Side-chain replacements in a minibinder against an Aeromonas Sel1 repeat family protein

The target is a Sel1 repeat family protein from Aeromonas.

Target sequence: MKQDDFNYIKSLITKAMAGDKFSQMDLAIVYHKGELTDVDLVEACYWYEKAALQGLPMAEFSIAFMLEHGLGTAKNEAQALYWYEKAAEHGVKEALFTLGVMYEEGRGCTQDLEKANIFYYKCANLNCPQAIDKLRDLGLIIEDIWVNAWLGFSSVH

Starting binder sequence: MDEELKELKKKFSKVKKEIKELLEKKKKARDKFLELADSLGFPGGPKGSDGEYKEVLEALRELISILKRIEKKIAIGMRLYLKIKKLKKQ

The predicted pose of the binder on its target:
């Protein structure tokens, strides 16, 4: 480890322990990615949760992902659902498609296909390709450009 | 033959008009759904108001109903279009 990297990590730890949510997020990423130190998913979860409790949306998304997959913590789909919903409320669009899938499959919750579709439509309205494809597979989307092209093409005068 | 073609063209024009009207209804229904869904938050938001959640679900069901009507009308229109083209080639 380079001396500059060691000094950077020490600075992150000091700021994170003082309660700085952005440093808590950065420290969690250091432990999660292992670019400056060895991977430590348990430490990553701890610092993601600290930042998430302070309302940092990307930390909310990150701890949800780790809970969903049991990374550095026991798998807990109910708690993952809670944090994904917080992340989505705070503007993390990537959580919307996952929420749709979780409600469709009943993971961490009772299955609710109508609620799943609400999340898919919200995600699709933000141009999420996966949600658009999902709605198309379900027969729940018609693209205006296709209909308007048909109306213009199908002249019989 | 001339009467049959004239009648098919009339039906086709009516179907195209109906599709255009449904597209406008779809736009309004989509905007209403998204406004309600955004103002109430997500389905995981305040669940203490059944009326608010019901309103979002009703708006979604209306949007889906309109989408299905458009699909049906396009299918009808395509069949009419093909019949008209076949008769004009004879």
């Amino acid at each position: 480890m380079k001396q500059d990297d060691f000094n950077y990590i020490k600075s992150l730890i000091t700021k994170a322990m003082a309660g700085d949510k952005f440093s808590q997020m950065d420290l969690a990423i250091v432990y999660h990615k292992g670019e400056l130190t060895d991977v430590d998913l348990v430490e990553a979860c701890y610092w993601y949760e600290k930042a998430a409790l302070q309302g940092l949306p990307m930390a909310e998304f990150s701890i949800a992902f780790m809970l969903e997959h049991g990374l550095g913590t026991a798998k807990n789909e109910a708690q993952a659902l809670y944090w994904y919903e917080k992340a989505a409320e705070h503007g993390v669009k990537e959580a919307l498609f996952t929420l749709g899938v979780m409600y469709e499959e009943g993971r961490g919750c009772t299955q609710d296909l109508e609620k799943a579709n609400i999340f898919y439509y919200k995600c699709a309205n933000l141009n999420c390709p996966q949600a658009i494809d999902k709605l198309r597979d379900l027969g729940l989307i018609i693209e205006d450009i296709w209909v308007n092209a048909w109306l213009g093409f199908s002249s019989v005068h | 033959m001339d009467e049959e073609l004239k009648e098919l063209k009339k039906k086709f024009s009516k179907v195209k008009k109906e599709i255009k009207e449904l597209l406008e209804k779809k736009k309004k229904a989509r905007d209403k759904f998204l406004e309600l869904a955004d103002s109430l938050g997500f389905p995981g938001g305040p669940k203490g108001s059944d009326g608010e959640y019901k309103e979002v679900l009703e708006a979604l069901r209306e949007l889906i109903s309109i989408l299905k009507r458009i699909e049906k009308k396009i299918a009808i229109g395509m069949r009419l279009y093909l019949k008209i083209k076949k008769l004009k080639k004879q």

All structures and binding effects described here are computed rather than measured.

The first variant changes binder Phe12 to Ala and Leu57 to Gln. In the starting design, the initial parent, Phe12 in helix 1 rests on target Ser154 and Val156, and Leu57 in helix 2 on target Glu114. The pair is likely a setback and is not kept. No reliable bound arrangement emerges; lost nonpolar packing at either site could be responsible.

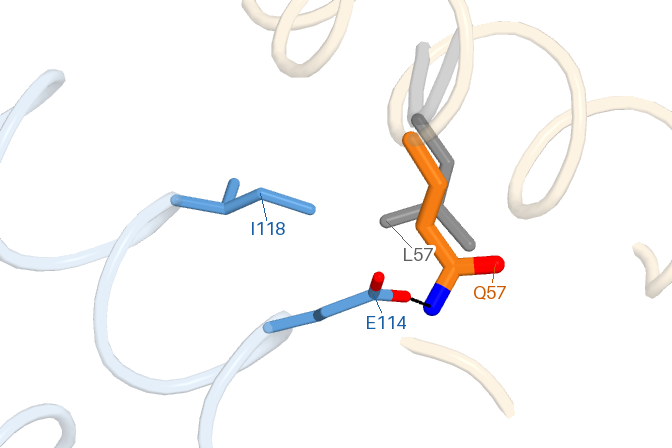
Binder Leu57 to Gln near target Glu114 and Ile118, with the old side chain gray, the new one orange and target residues blue. Dashes in these pictures mark polar contacts in a single prediction; a bond that most other predictions lack is treated as absent in the text.

Binder Phe42 to Asn replaces a loop residue lying against target Phe119 and Lys122. The prediction reads as probably no real difference, so the parent stands. Asn42 still touches Phe119 and hydrogen-bonds to Lys122, perhaps offsetting the missing ring.

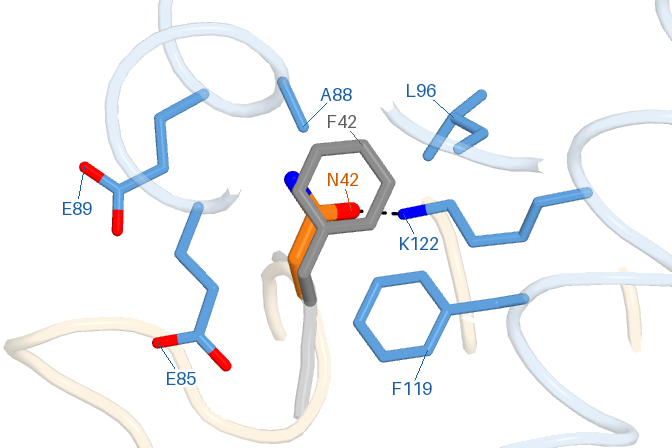
Binder Phe42 to Asn, with target Phe119, Lys122 and nearby residues.

Binder Phe42 to Val removes the same ring from target Phe119 and Lys122. Relative to the parent, predicted binding improves, and Val42 is carried forward. It keeps Phe119 and reaches target Glu85, Ala88 and Glu89, while the backbone of binder Gly41 hydrogen-bonds to Lys122. A compact nonpolar residue may seat the loop better.

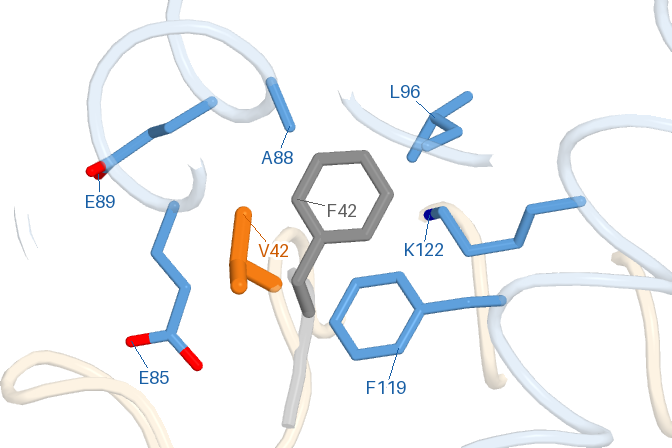
Binder Phe42 to Val among target Glu85, Ala88, Glu89 and Phe119.

The next variant combines binder Lys16 to Glu, Pro43 to Ala and Lys89 to Ala. Lys16 in helix 1 touches target Trp150 and Leu151, Pro43 in the loop touches target Lys115, Ile118 and Phe119, and Lys89 in helix 2 has no stable partner. The combination is likely a setback and is dropped. The binder cannot be placed reliably, possibly because of the added negative charge or a looser loop.

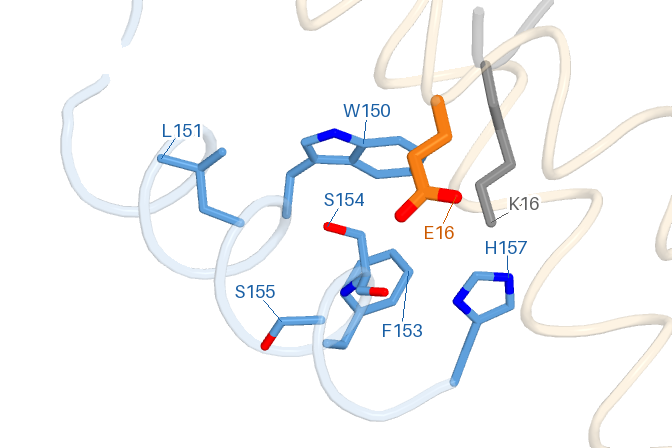
Binder Lys16 to Glu near target Trp150, Leu151 and Ser154.

In binder helix 2, Leu67 to Ile accompanies Glu71 to Phe. Leu67 contacts target Leu140 and Ile142, while Glu71 only grazes Ile142. The prediction reads as a probable gain in affinity, and both enter the parent. Ile67 adds target Ile141, and Phe71 covers target Gly139 and Ile142. This nonpolar loop plausibly prefers hydrophobic partners, though neither replacement is tested alone.

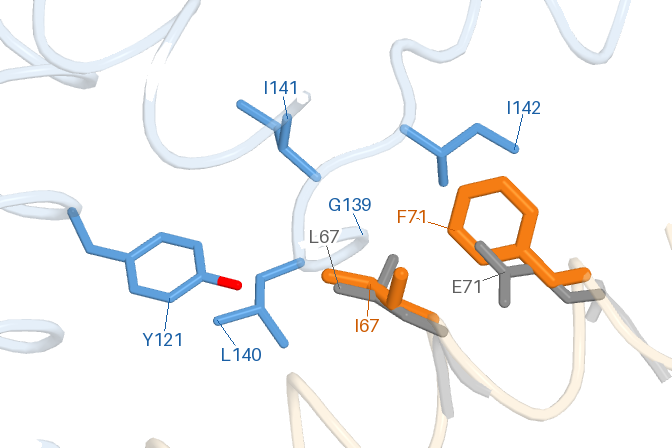
Binder Leu67 to Ile and Glu71 to Phe beside target Gly139 through Ile142.

Binder Leu60 to Phe enlarges a helix 2 residue touching target Asn117, Ile118 and Tyr121. Relative to the parent, predicted binding is essentially unchanged, and Leu60 stays. The ring meets the same partners, so its bulk seems to add little.

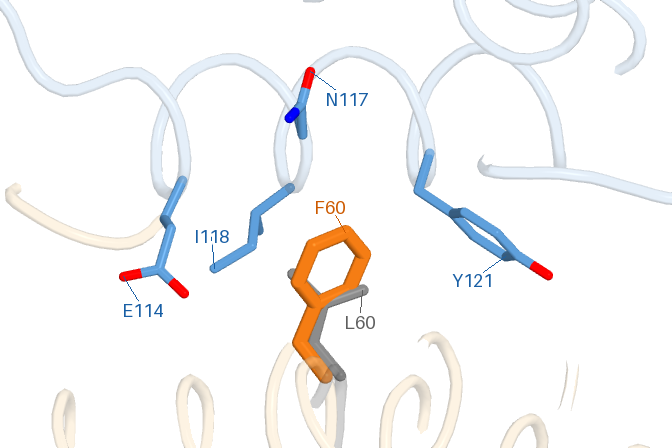
Binder Leu60 to Phe near target Asn117, Ile118 and Tyr121.

Binder Phe12 to Leu shrinks a residue that now contacts target Trp150, Ser154 and Val156. It is likely an improvement and is retained. Leu12 touches only Val156, but binder Lys16 gains hydrogen bonds to the side chain and backbone of Ser154. The smaller residue may make room for them.

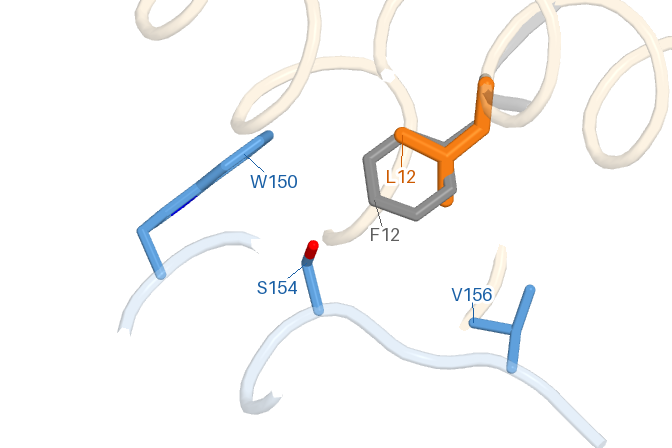
Binder Phe12 to Leu with target Trp150, Ser154 and Val156.

Binder Lys16 to Thr is paired with Ile84 to Leu. Lys16 lies on target Trp150 and Leu151 and hydrogen-bonds to Leu151 and Ser154; Ile84 in helix 2 touches target Val156. The prediction reads as a large loss in affinity, and both are discarded. Thr16 contacts only Ser154, while Leu84 and binder Leu12 lose Val156. Both helices appear to loosen from the target's end, but the effects cannot be separated.

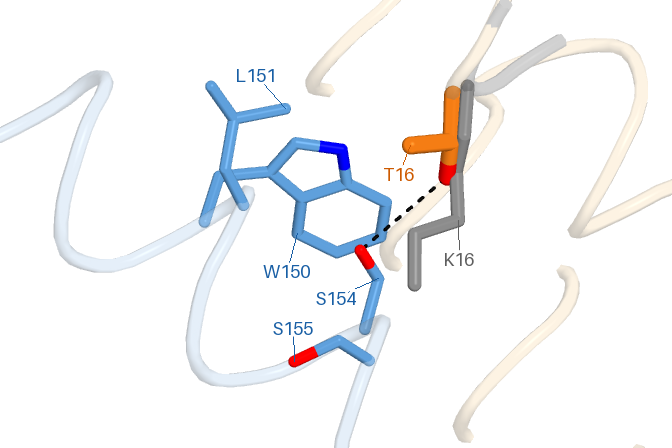
Binder Lys16 to Thr near target Trp150, Leu151 and Ser154.

In binder helix 1, Phe33 to Ala comes with Asp38 to Leu. Phe33 sits against target Ile118 and Tyr121, whereas Asp38 makes no lasting contact. Relative to the parent, predicted binding deteriorates sharply, and neither is kept. Neither new residue engages the target. Losing the ring is a plausible cause, although Leu38 may contribute.

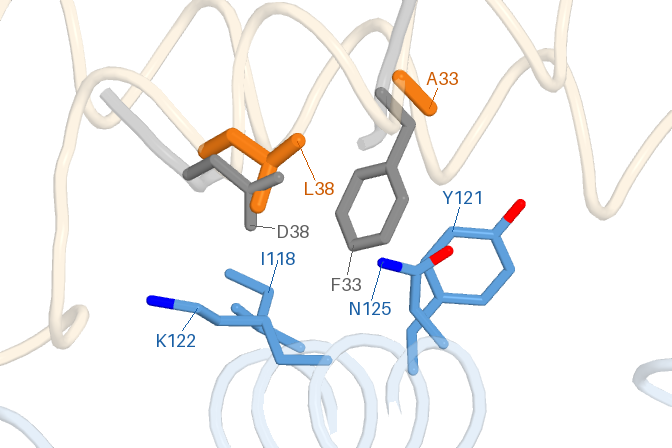
Binder Phe33 to Ala and Asp38 to Leu near target Ile118, Tyr121, Lys122 and Asn125.

Binder Phe71 to Arg and Gly77 to Asn alter helix 2, where Phe71 covers target Ile142 and Gly77 brushes target Trp150. The pair is likely a setback and is set aside. Arg71 touches target Gly139 and hydrogen-bonds to the Ile141 backbone, while Asn77 bonds to target Trp150 and Ser154. These polar contacts may not repay the packing lost on Ile142 and between binder Ile19 and Trp150.

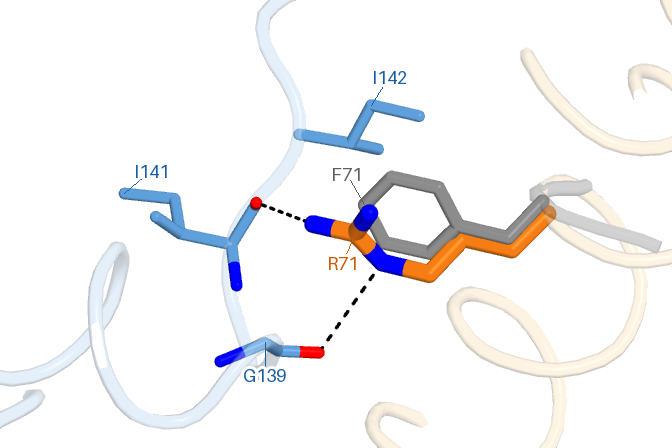
Binder Phe71 to Arg beside target Gly139, Ile141 and Ile142.

Binder Phe33 to Lys replaces the ring on target Ile118 and Tyr121 with a charged chain. The prediction reads as a probable loss in affinity, so Phe33 stays. Lys33 only skims target Tyr121 and Asn125, and binder Ala37 loses target Lys122. This single change suggests that the patch needs substantial hydrophobic cover.

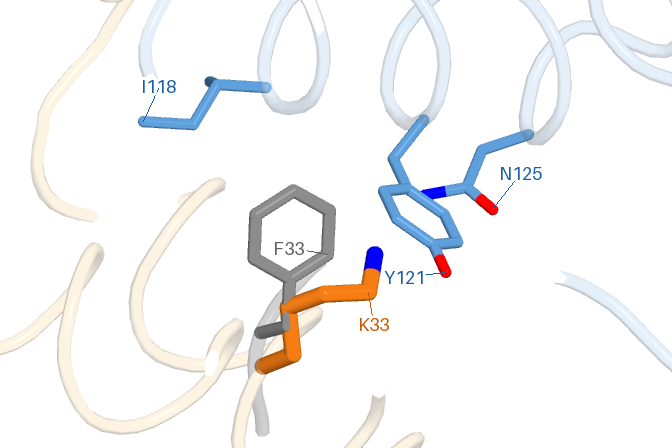
Binder Phe33 to Lys with target Ile118, Tyr121 and Asn125.

Binder Lys85 to Glu reverses a helix 2 charge that has no consistent target partner. Relative to the parent, modelled binding stays about level, and Lys85 remains. Glu85 only grazes target Val156, so the position seems peripheral.

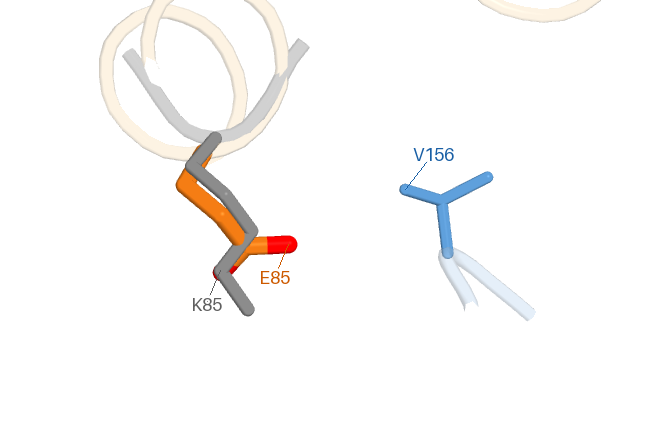
Binder Lys85 to Glu near target Val156.

Binder Lys16 to Glu is now made alone, at the contact with target Trp150, Leu151 and Ser154. It is likely a setback and is not adopted. Glu16 touches Leu151 and hydrogen-bonds to target Ser154 and Ser155, but leaves Trp150, and binder Leu12 and Tyr81 lose target Val156. A negative charge may sit poorly among this segment's backbone carbonyls.

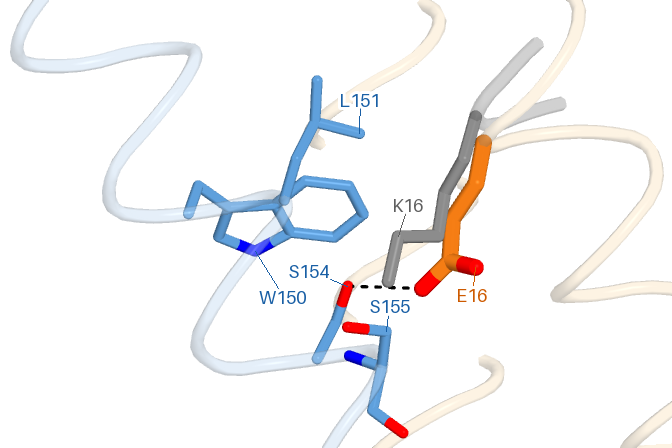
Binder Lys16 to Glu with target Trp150, Leu151, Ser154 and Ser155.

Binder Leu60 to Ile and Ile74 to Leu exchange isomers in helix 2. Leu60 contacts target Asn117, Ile118 and Tyr121, and Ile74 contacts target Val147 and Trp150. The prediction reads as probably no real difference, and the parent stands. Both positions keep their partners, suggesting tolerance of altered branching.

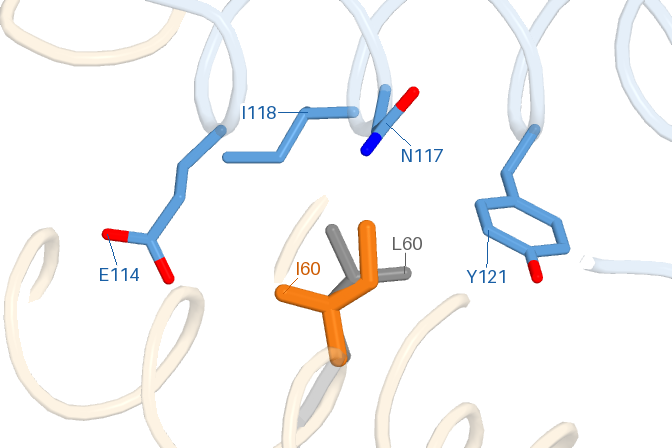
Binder Leu60 to Ile near target Asn117, Ile118 and Tyr121.

Another variant joins binder Leu34 to Met in helix 1 with Leu63 to Phe and Ile74 to Leu in helix 2. On the target, Leu34 touches Asn125, Leu63 touches Tyr121, and Ile74 touches Val147 and Trp150. Relative to the parent, predicted binding improves, and all three are carried forward. Each keeps its partners, and Met34 also reaches Tyr121. Fuller enclosure of that ring may explain the gain, though no single replacement can be credited.

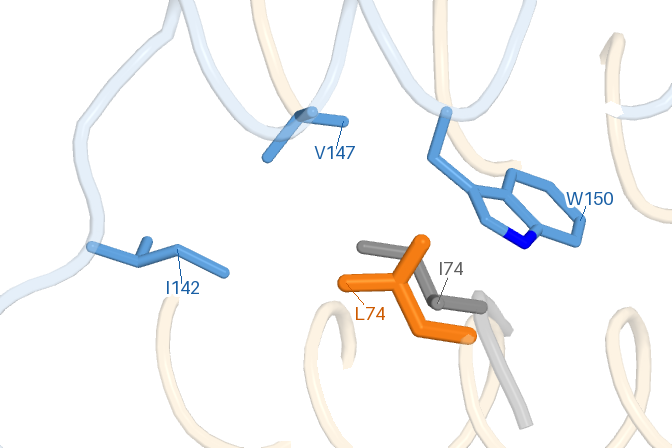
Binder Ile74 to Leu with target Ile142, Val147 and Trp150.

Binder Lys16 to Gln is combined with Lys47 to Thr. Lys16 engages target Trp150, Leu151 and Ser154, while Lys47 in the loop just reaches target Glu89. The pair is likely neutral and is not kept. Gln16 lies on Leu151 and hydrogen-bonds to Ser154, and Thr47 has no lasting contact. A long, uncharged hydrogen-bond donor can apparently stand in for Lys16.

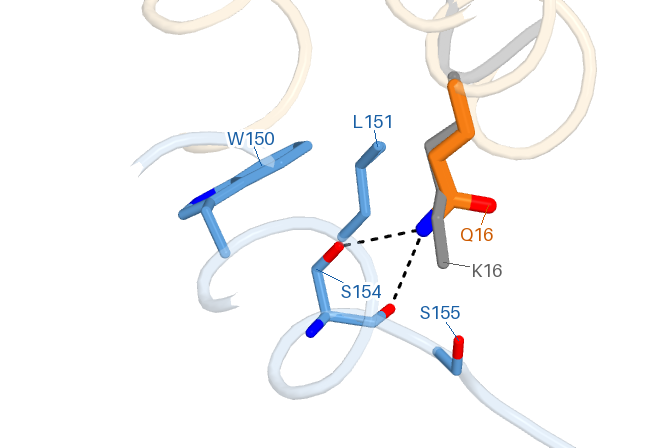
Binder Lys16 to Gln near target Trp150, Leu151 and Ser154.

Binder Lys47 to Thr, made alone, shortens the residue that brushes target Glu89. The prediction reads as probably no change in affinity, and Lys47 stays. Thr47 again finds no stable partner, suggesting that this contact matters little.

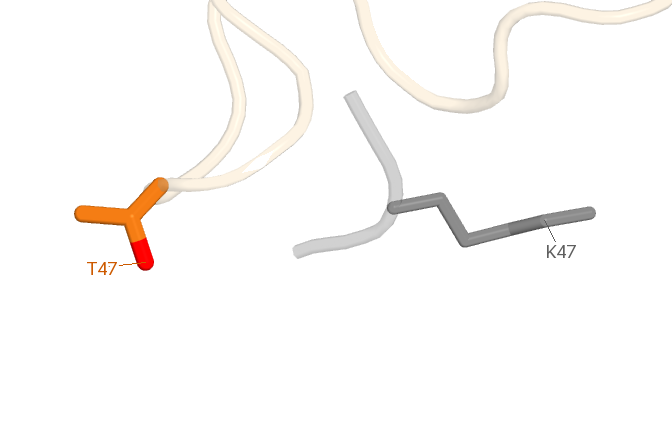
Binder Lys47 to Thr, with the old binder laid onto the new pose and no target residue close enough to draw.

The best design carries Phe12 to Leu, Leu34 to Met, Phe42 to Val, Leu63 to Phe, Leu67 to Ile, Glu71 to Phe and Ile74 to Leu. It is predicted to bind far better than the start, with a confidently modelled interface.

Final binder sequence: MDEELKELKKKLSKVKKEIKELLEKKKKARDKFMELADSLGVPGGPKGSDGEYKEVLEALREFISIIKRIFKKLAIGMRLYLKIKKLKKQ

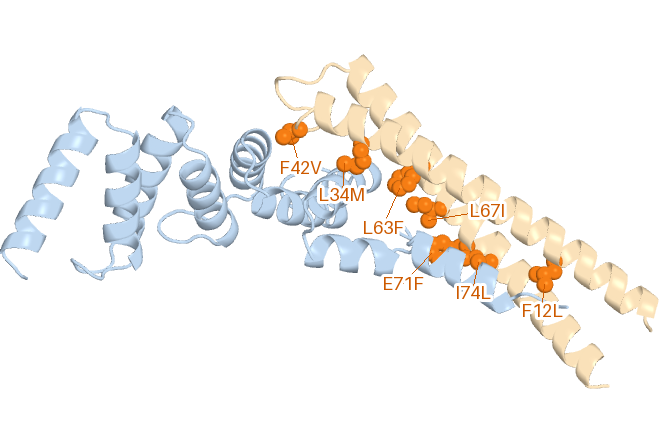
The final complex, with the target pale blue, the binder pale orange and side chains that differ from the start as orange spheres.

Overall, the predictions favor hydrophobic cover of target Ile118 and Tyr121, with Phe at binder position 33 supported by nonpolar residues at 34, 60 and 63; position 60 accepts Leu, Ile or Phe. They favor compact Val at binder position 42 beside target Phe119, and the binder pair Ile67 and Phe71 on the target loop from Gly139 to Ile142. Along target Trp150 to Val156, they prefer Leu over Phe at binder position 12 and a long hydrogen-bond donor, Lys or Gln, at 16. They disfavor Lys at 33 and Glu at 16 and, on the evidence of combined replacements only, Ala at 33, Thr at 16 and Arg at 71.